The surface that the binder covers on Sle1_052, a Streptomyces protein, is built from helices and mixes aliphatic and aromatic side chains with polar and charged ones. The binder is an 85-residue minibinder. All structures and binding effects described here are computed, and none has been measured.

Target sequence, possibly a single domain of the protein: MTMNSYEDGYTDGELAAITHLPSRRVHARAAMADQYDFLYAQGLIDGYLHAIAVNAALTDKQRTT

Starting binder sequence: SRRAAARRHFRSMFRSLLPAVLSPDFDPREVLRSLSAALAGPDLLPAFTARELNQVLEVARLLREATTPAGRDRARRRIRSVLAE

A model of the two together, with the target as the first chain:
Amino acid sequence: MTMNSYEDGYTDGELAAITHLPSRRVHARAAMADQYDFLYAQGLIDGYLHAIAVNAALTDKQRTT
Amino acid sequence: SRRAAARRHFRSMFRSLLPAVLSPDFDPREVLRSLSAALAGPDLLPAFTARELNQVLEVARLLREATTPAGRDRARRRIRSVLAE
């Protein structure tokens, strides 16, 4: 198995964050995927969290007042 | 406030990780699933800081790599370091 599954999950996770899927739904989807593709599930969680972290960093830059 | 709740939840998640990693029955897949469940539950992720989110990502990576005693030690030390802040 190549690392393509992780990258596919990661991309899907980033998209889920961009489209504002709630955390509960993303993690439920990851739990379902874990039954057949552990790397996809891990990528999905990582991409989702990374996109949220990027947004949080942008928000931190904007809070100087 | 939601920000204060997020701080408490972040620390609570990390406080629970340490005994899981120290357990003789340590299973990194189960620990990662528990971490994911904790992140999903209270809808507090938008109130986490970027630093907190990056610390979660780093520890998740260390847990995925915790297949050896040395890897398990690295995860344990990082979790303790986060809690000490």
């Amino acid at each position: 198995m190549t690392m393509n599954s992780y990258e596919d999950g990661y991309t899907d996770g980033e998209l889920a964050a961009i489209t504002h899927l709630p955390s509960r739904r993303v993690h439920a989807r990851a739990a379902m995927a874990d039954q057949y593709d552990f790397l996809y599930a891990q990528g999905l969680i990582d991409g989702y969290l990374h996109a949220i972290a990027v947004n949080a960093a942008l928000t931190d830059k904007q809070r100087t007042t | 406030s939601r920000r204060a709740a997020a701080r408490r939840h972040f620390r609570s998640m990390f406080r629970s990780l340490l005994p899981a990693v120290l357990s003789p029955d340590f299973d990194p897949r189960e620990v990662l699933r528990s971490l994911s469940a904790a992140l999903a539950g209270p809808d507090l992720l938008p109130a986490f800081t970027a630093r907190e989110l990056n610390q979660v990502l780093e520890v998740a990576r260390l847990l995925r790599e915790a297949t050896t005693p040395a890897g398990r030690d690295r995860a344990r030390r990082r979790i303790r370091s986060v809690l000490a802040e």

Each variant is made from, and compared with, the best design so far, called the incumbent. Substitutions are always in the binder, and target residues are identified as such. The first incumbent is the starting design, which cannot be placed on the target with confidence.

By prediction, L45S with A50K is a loss for binding. A loop leucine becomes a small polar serine, and an alanine in helix 3 becomes a long, positively charged lysine. Neither design has a reliable binding mode, so contacts cannot explain the difference, and the starting design stays.

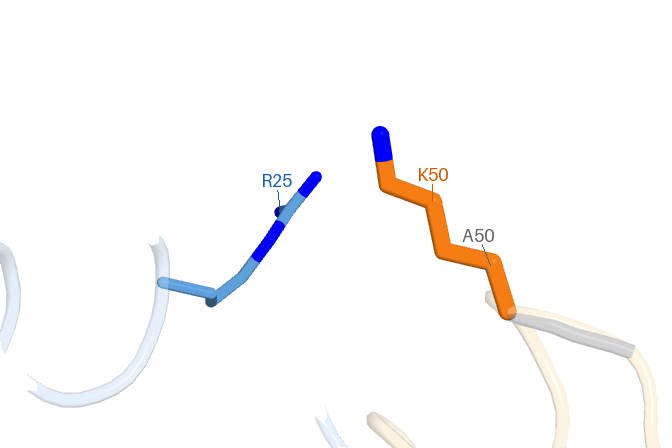
A50K near target R25, with the old binder laid onto the new pose; in the close-ups, the old side chain is gray, the new one orange and target residues blue. Throughout, dashed lines are the polar contacts of just the one model drawn; only those that persist from model to model count as bonds in the text.

Given F48I and A50I, the variant is expected to fall short of the incumbent in binding the target. Branched, hydrophobic isoleucine replaces both an aromatic loop residue and the helix 3 alanine. The binder's placement remains uncertain, and neither substitution is kept.

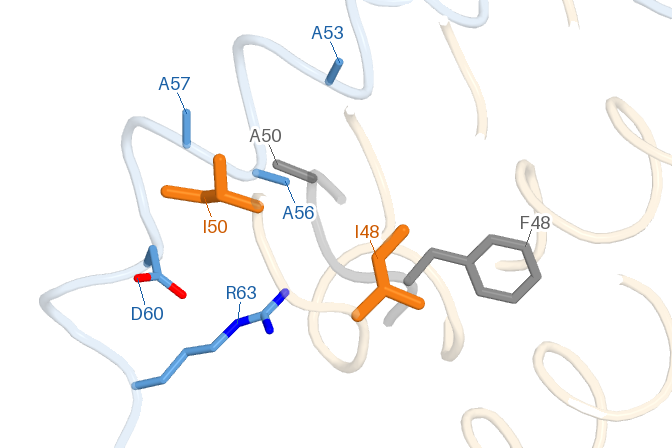
A50I and F48I with target A53, A56, A57, D60 and R63.

In brief, for A50W with R64K: binding is predicted to worsen. Both lie in helix 3, where one adds a bulky indole ring and the other keeps a positive charge but gives up the guanidinium group. No dependable pose emerges, and the pair is dropped. Each replacement of A50 has come with another substitution, so a preference for alanine there is only a possibility.

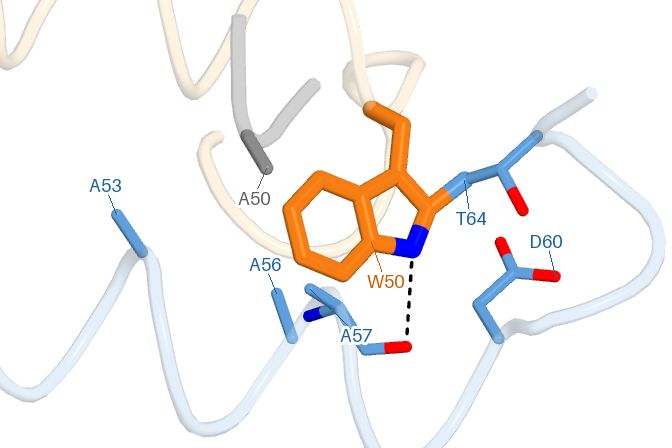
A50W with target A53, A56, A57, D60 and T64.

Under evaluation next are L32Y and L57H, and the result is modelled as a looser binder than the incumbent. Leucines in helices 2 and 3, respectively, give way to more polar rings. Losing aliphatic surface may be costly, but without a settled pose this is conjecture. Both leucines stay.

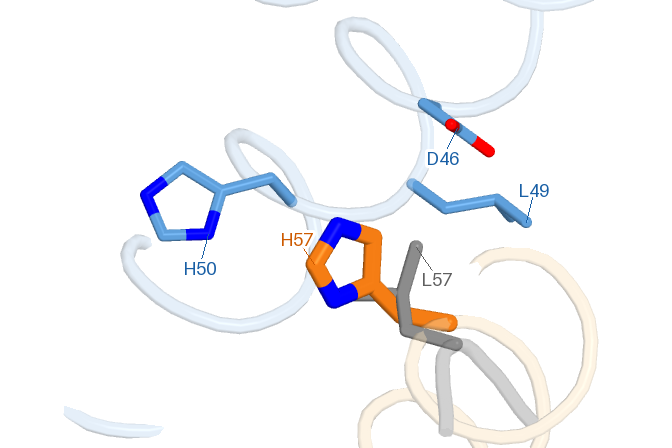
L57H with target D46, L49 and H50.

As computed, A40N with T49E is a setback for binding. The variant puts an amide on helix 2 and a negative charge in the loop before helix 3. Its position on the target is again unresolved, leaving no contacts to interpret, and the starting design remains the incumbent.

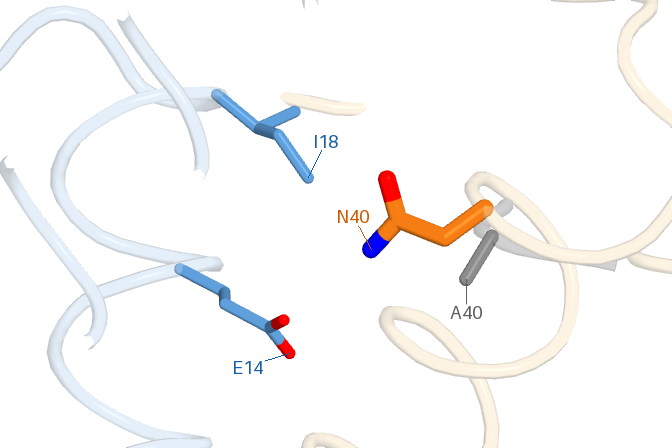
A40N near target E14 and I18, with the old binder laid onto the new pose.

Given S36N and T49I, the variant is expected to surpass the incumbent in binding by a wide margin. The binder now adopts a well-defined pose. In helix 2, N36 hydrogen-bonds to target Q42 and rests against target I45, while I49 in the loop just grazes target A56 and D60. Asparagine reaches farther than serine, and its amide can both donate and accept hydrogen bonds, which suits a glutamine partner. This comparison cannot divide the credit between the substitutions, and both pass into the new incumbent.

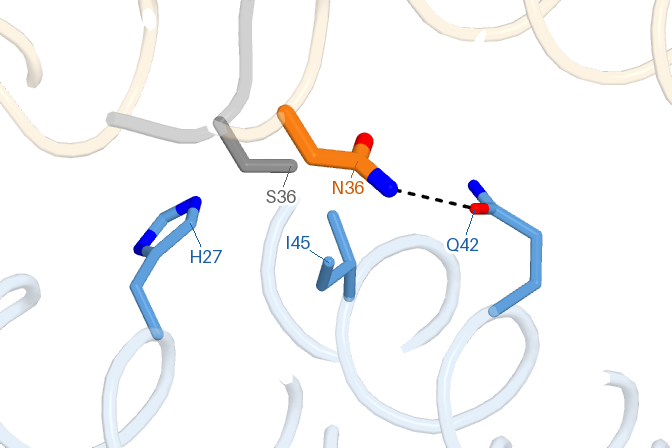
S36N with target H27, Q42 and I45.

The short account of N36F: much worse predicted binding. The phenyl ring cannot reproduce the hydrogen bond from asparagine to target Q42, and the binder no longer has a reliable pose. Although target I45 offers a hydrophobic neighbour, this part of helix 2 appears to need polarity, a compact shape or both. N36 is retained.

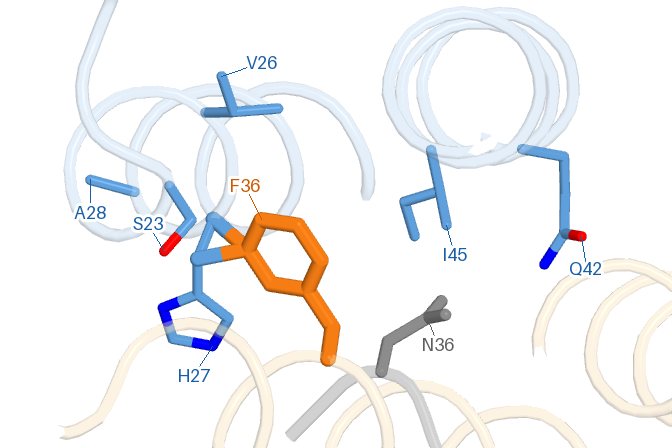
N36F with target S23, V26, H27, A28, Q42 and I45.

The substitution evaluated here is A60R, and it yields a binder predicted to be tighter than the incumbent. The helix 3 alanine only brushes target Q42 and D46. Arginine hydrogen-bonds to both the side chain and backbone of target Q42, lies against target I45 and forms a salt bridge with target D46. Its aliphatic stem and charged tip plausibly suit a patch where hydrophobic and acidic residues adjoin. Binder R64 also gains a salt bridge to target D46, while N36 gives up its hydrogen bond to target Q42 and its packing against target I45. A60R is carried forward.

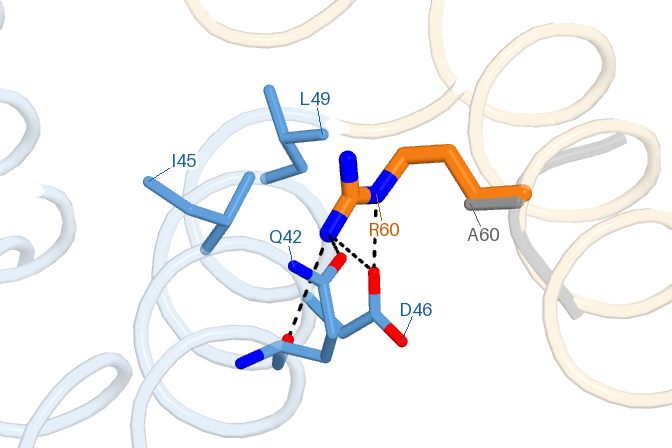
A60R with target Q42, I45, D46 and L49.

In the model, I49N with R60L is a large loss for binding. In the loop, I49 leans on target D60, whereas asparagine finds no lasting partner. Leucine at position 60 only skims target I45, D46 and L49, without the hydrogen bonds and salt bridge of arginine. New packing between binder L45 and target I52 does not compensate. Removal of the arginine's polar network is a likely cause, though it is not isolated here, and the incumbent stands.

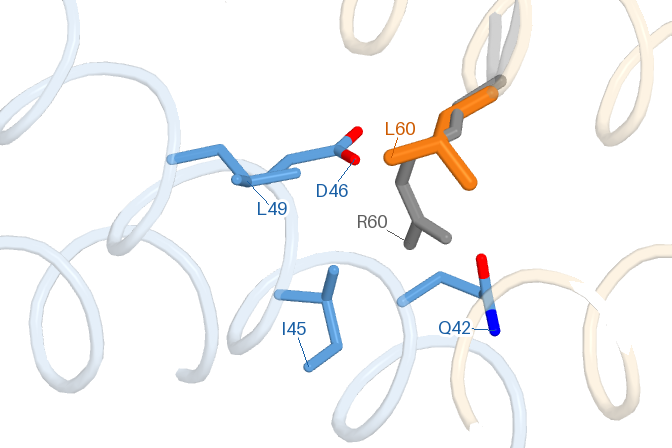
R60L with target Q42, I45, D46 and L49.

Given N54M, the variant is expected to roughly equal the incumbent in binding. Methionine turns a glancing contact between this helix 3 position and target A53 into fuller packing. A nonpolar chain is a reasonable partner for alanine, but covering so small a side chain apparently adds little. N54 stays.

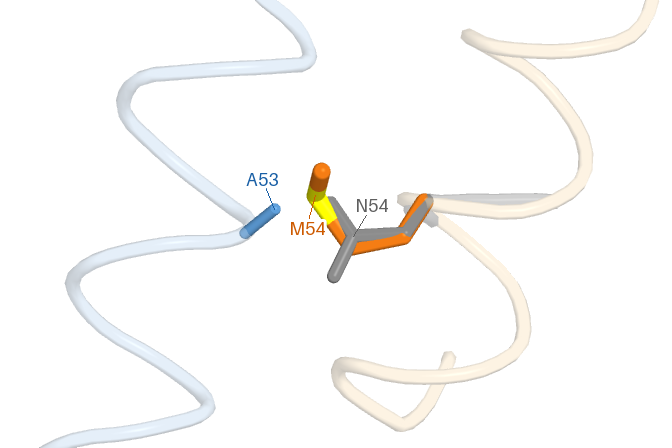
N54M with target A53.

In brief, for S16D: little or no change in predicted binding. Neither serine nor aspartate at this helix 1 position keeps in contact with the target, which probably explains why the added charge is tolerated. Elsewhere, N36 regains its packing against target I45 without evident benefit. The substitution is not adopted.

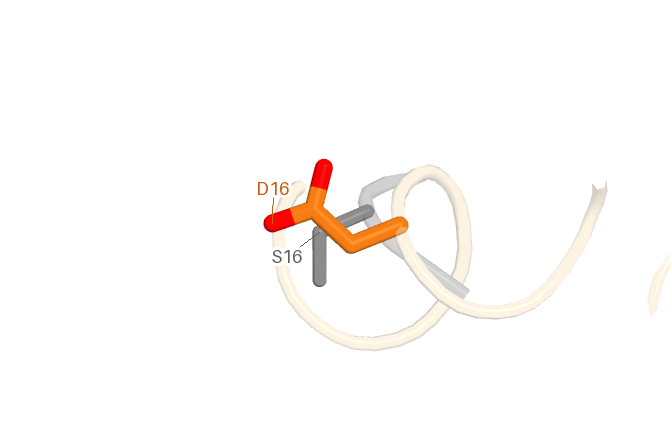
S16D, with no target residue near enough to be drawn.

It is N36L that is evaluated next, and the result is modelled as a far looser binder than the incumbent. In the incumbent, N36 makes only marginal contact with target H27, Q42 and I45, yet replacing it leaves the binder without a trustworthy pose. Leucine is close to asparagine in size, so this result and N36F together point to the polar amide as the feature that matters. The light contacts do not themselves explain so large an effect. N36 is kept.

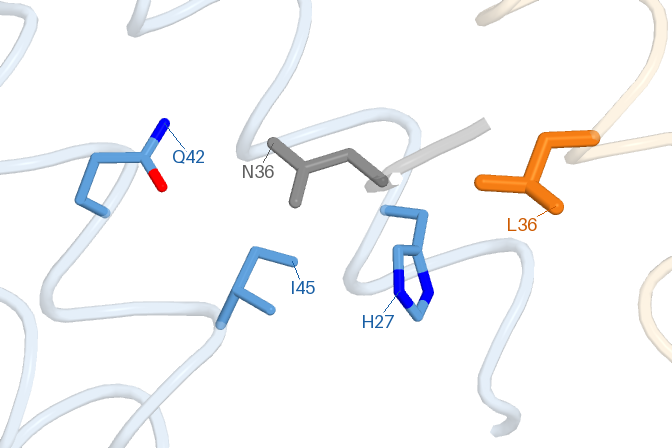
N36L with target H27, Q42 and I45, the variant laid onto the earlier design's pose.

By prediction, V56F is a loss for binding. The helix 3 valine scarcely reaches target L49, and phenylalanine packs against it, but R60 loses its hydrogen bond to the backbone of target Q42. The larger ring may shift the helix enough to disturb a more valuable interaction one turn away. V56 remains.

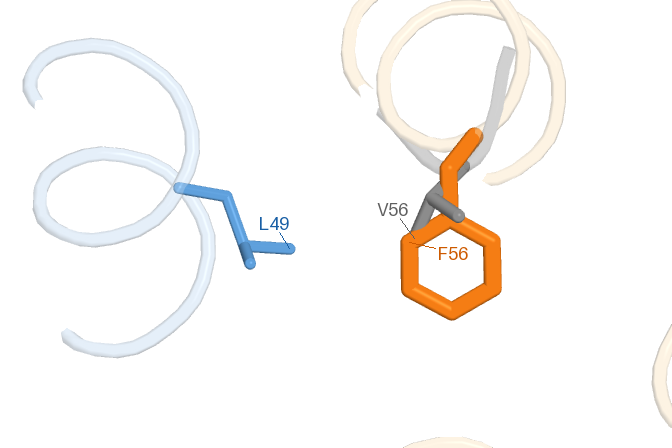
V56F with target L49.

Given N36A and L57I, the variant is expected to fall far short of the incumbent in binding. Alanine removes the amide that sits lightly against target H27, Q42 and I45. In helix 3, L57 nestles against target D46, L49 and H50, and isoleucine, which branches nearer the backbone, may fit there less well. The binder can no longer be placed reliably. This agrees with the earlier sensitivity of position 36, but either substitution could be responsible, and both are discarded.

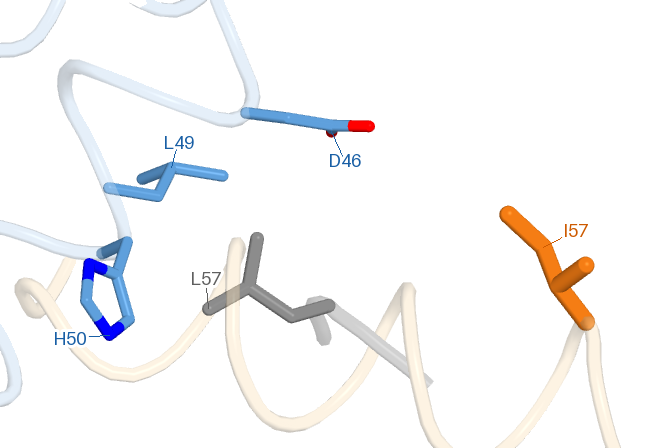
L57I with target D46, L49 and H50, the variant laid onto the earlier design's pose.

The short account of I49T with N54A: worse predicted binding. Restoring threonine to the loop removes the packing of I49 against target D60, and shortening residue 54 ends its faint contact with target A53. The backbone of binder L39 gains a hydrogen bond to target S23, and binder L45 meets target I52, without making up the difference. A contribution from I49 would fit this result, although N54A confounds it. The incumbent is unchanged.

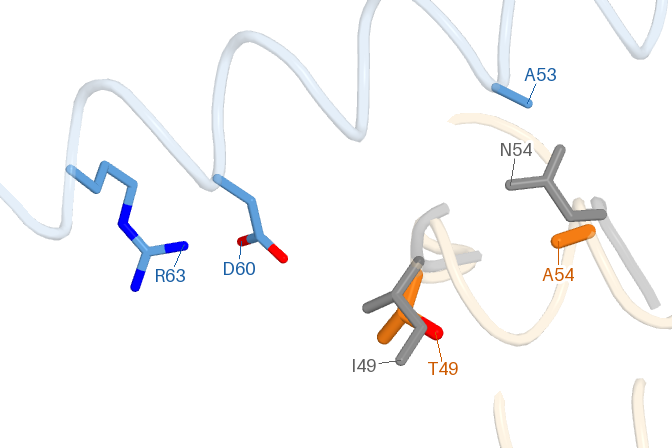
I49T and N54A with target A53, D60 and R63.

Under evaluation here is A40L, which gives a binder computed to be tighter than the incumbent. The helix 2 alanine packs only against target H27. Leucine spreads across target S23, H27, I45 and Y48, and its backbone hydrogen-bonds to target S23. The larger hydrophobic side chain probably fills space that alanine leaves open. Binder N36 and L45 also settle against target I45 and I52, respectively, while binder L39 loses its packing with target H27. A40L joins the incumbent.

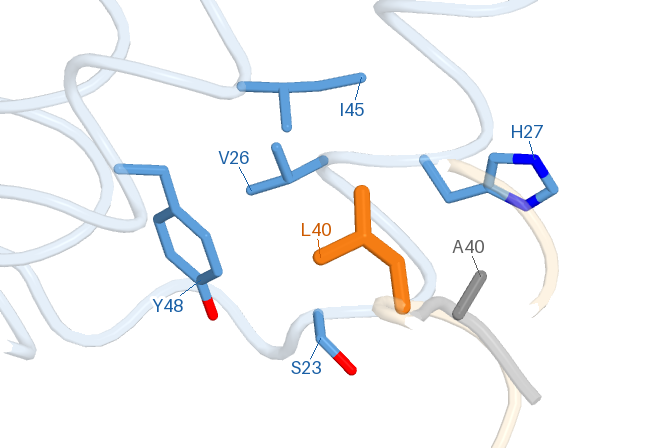
A40L with target S23, V26, H27, I45 and Y48.

As computed, L40A with A70E is a setback for binding. Residue 40 retreats to target H27 alone, binder L39 returns to that histidine, and N36 and L45 lose their packing against target I45 and I52. Position 70, in helix 4, has no persistent target contact as either alanine or glutamate. Because the contact changes mirror those of A40L, the reversion is the more probable cause. Neither substitution is kept.

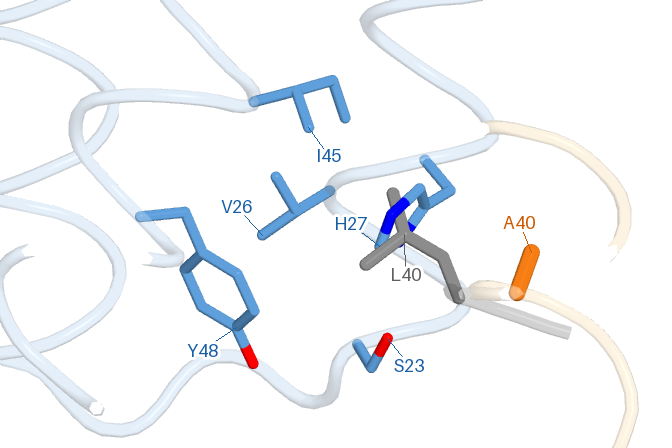
L40A with target S23, V26, H27, I45 and Y48.

Given A38S, the variant is expected to bind about as well as the incumbent. Neither side chain at this helix 2 position steadily engages the target, so the added hydroxyl presumably has little to contribute. A hydrogen bond appears between the backbone of binder P42 and target S23 but brings no clear advantage, and A38 stays.

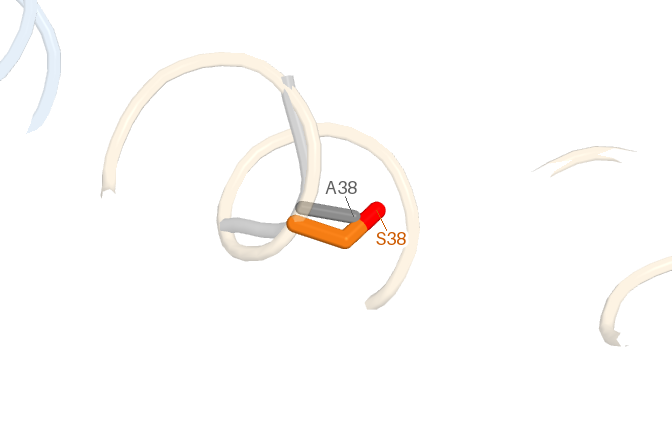
A38S, with no target residue near enough to be drawn.

The best design overall carries S36N, A40L, T49I and A60R. It is predicted to bind far better than the starting design, and its interface is modelled with confidence.

Final binder sequence: SRRAAARRHFRSMFRSLLPAVLSPDFDPREVLRSLNAALLGPDLLPAFIARELNQVLEVRRLLREATTPAGRDRARRRIRSVLAE

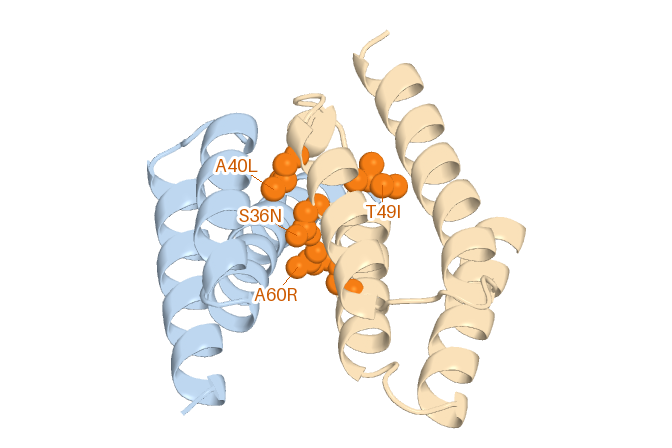
The whole final complex, with the target in pale blue, the binder in pale orange and the side chains that differ from the start as orange spheres.

For this target, the predictions favor a binder that uses helices 2 and 3 and the intervening loop to cover hydrophobic side chains while pairing with the polar groups beside them. Two preferences rest on single substitutions that improve predicted binding. Arginine at position 60 engages target Q42, I45 and D46, with R64 sharing the aspartate. Leucine at position 40 supplies the hydrophobic bulk to span target S23, H27, I45 and Y48. Position 36 strongly favors asparagine over leucine or phenylalanine, even though it merely packs against target I45 in the final model.

Isoleucine at position 49, leucine at position 57 and alanine at position 50, which sits against target A56 and A57, also appear preferred, though only on the evidence of paired substitutions. The modelled interface further includes binder L39, L45 and L53 along target Y48, L49, I52 and A53, binder R29 and L32 against target F38, and a salt bridge from binder R33 to target D34, none of them tested alone.

The predictions are largely indifferent to S16D, A38S and N54M. They argue against a hydrophobic side chain at position 36, a return to alanine at position 40, a bulky ring at position 56, and any added packing that comes at the expense of the polar contacts of R60.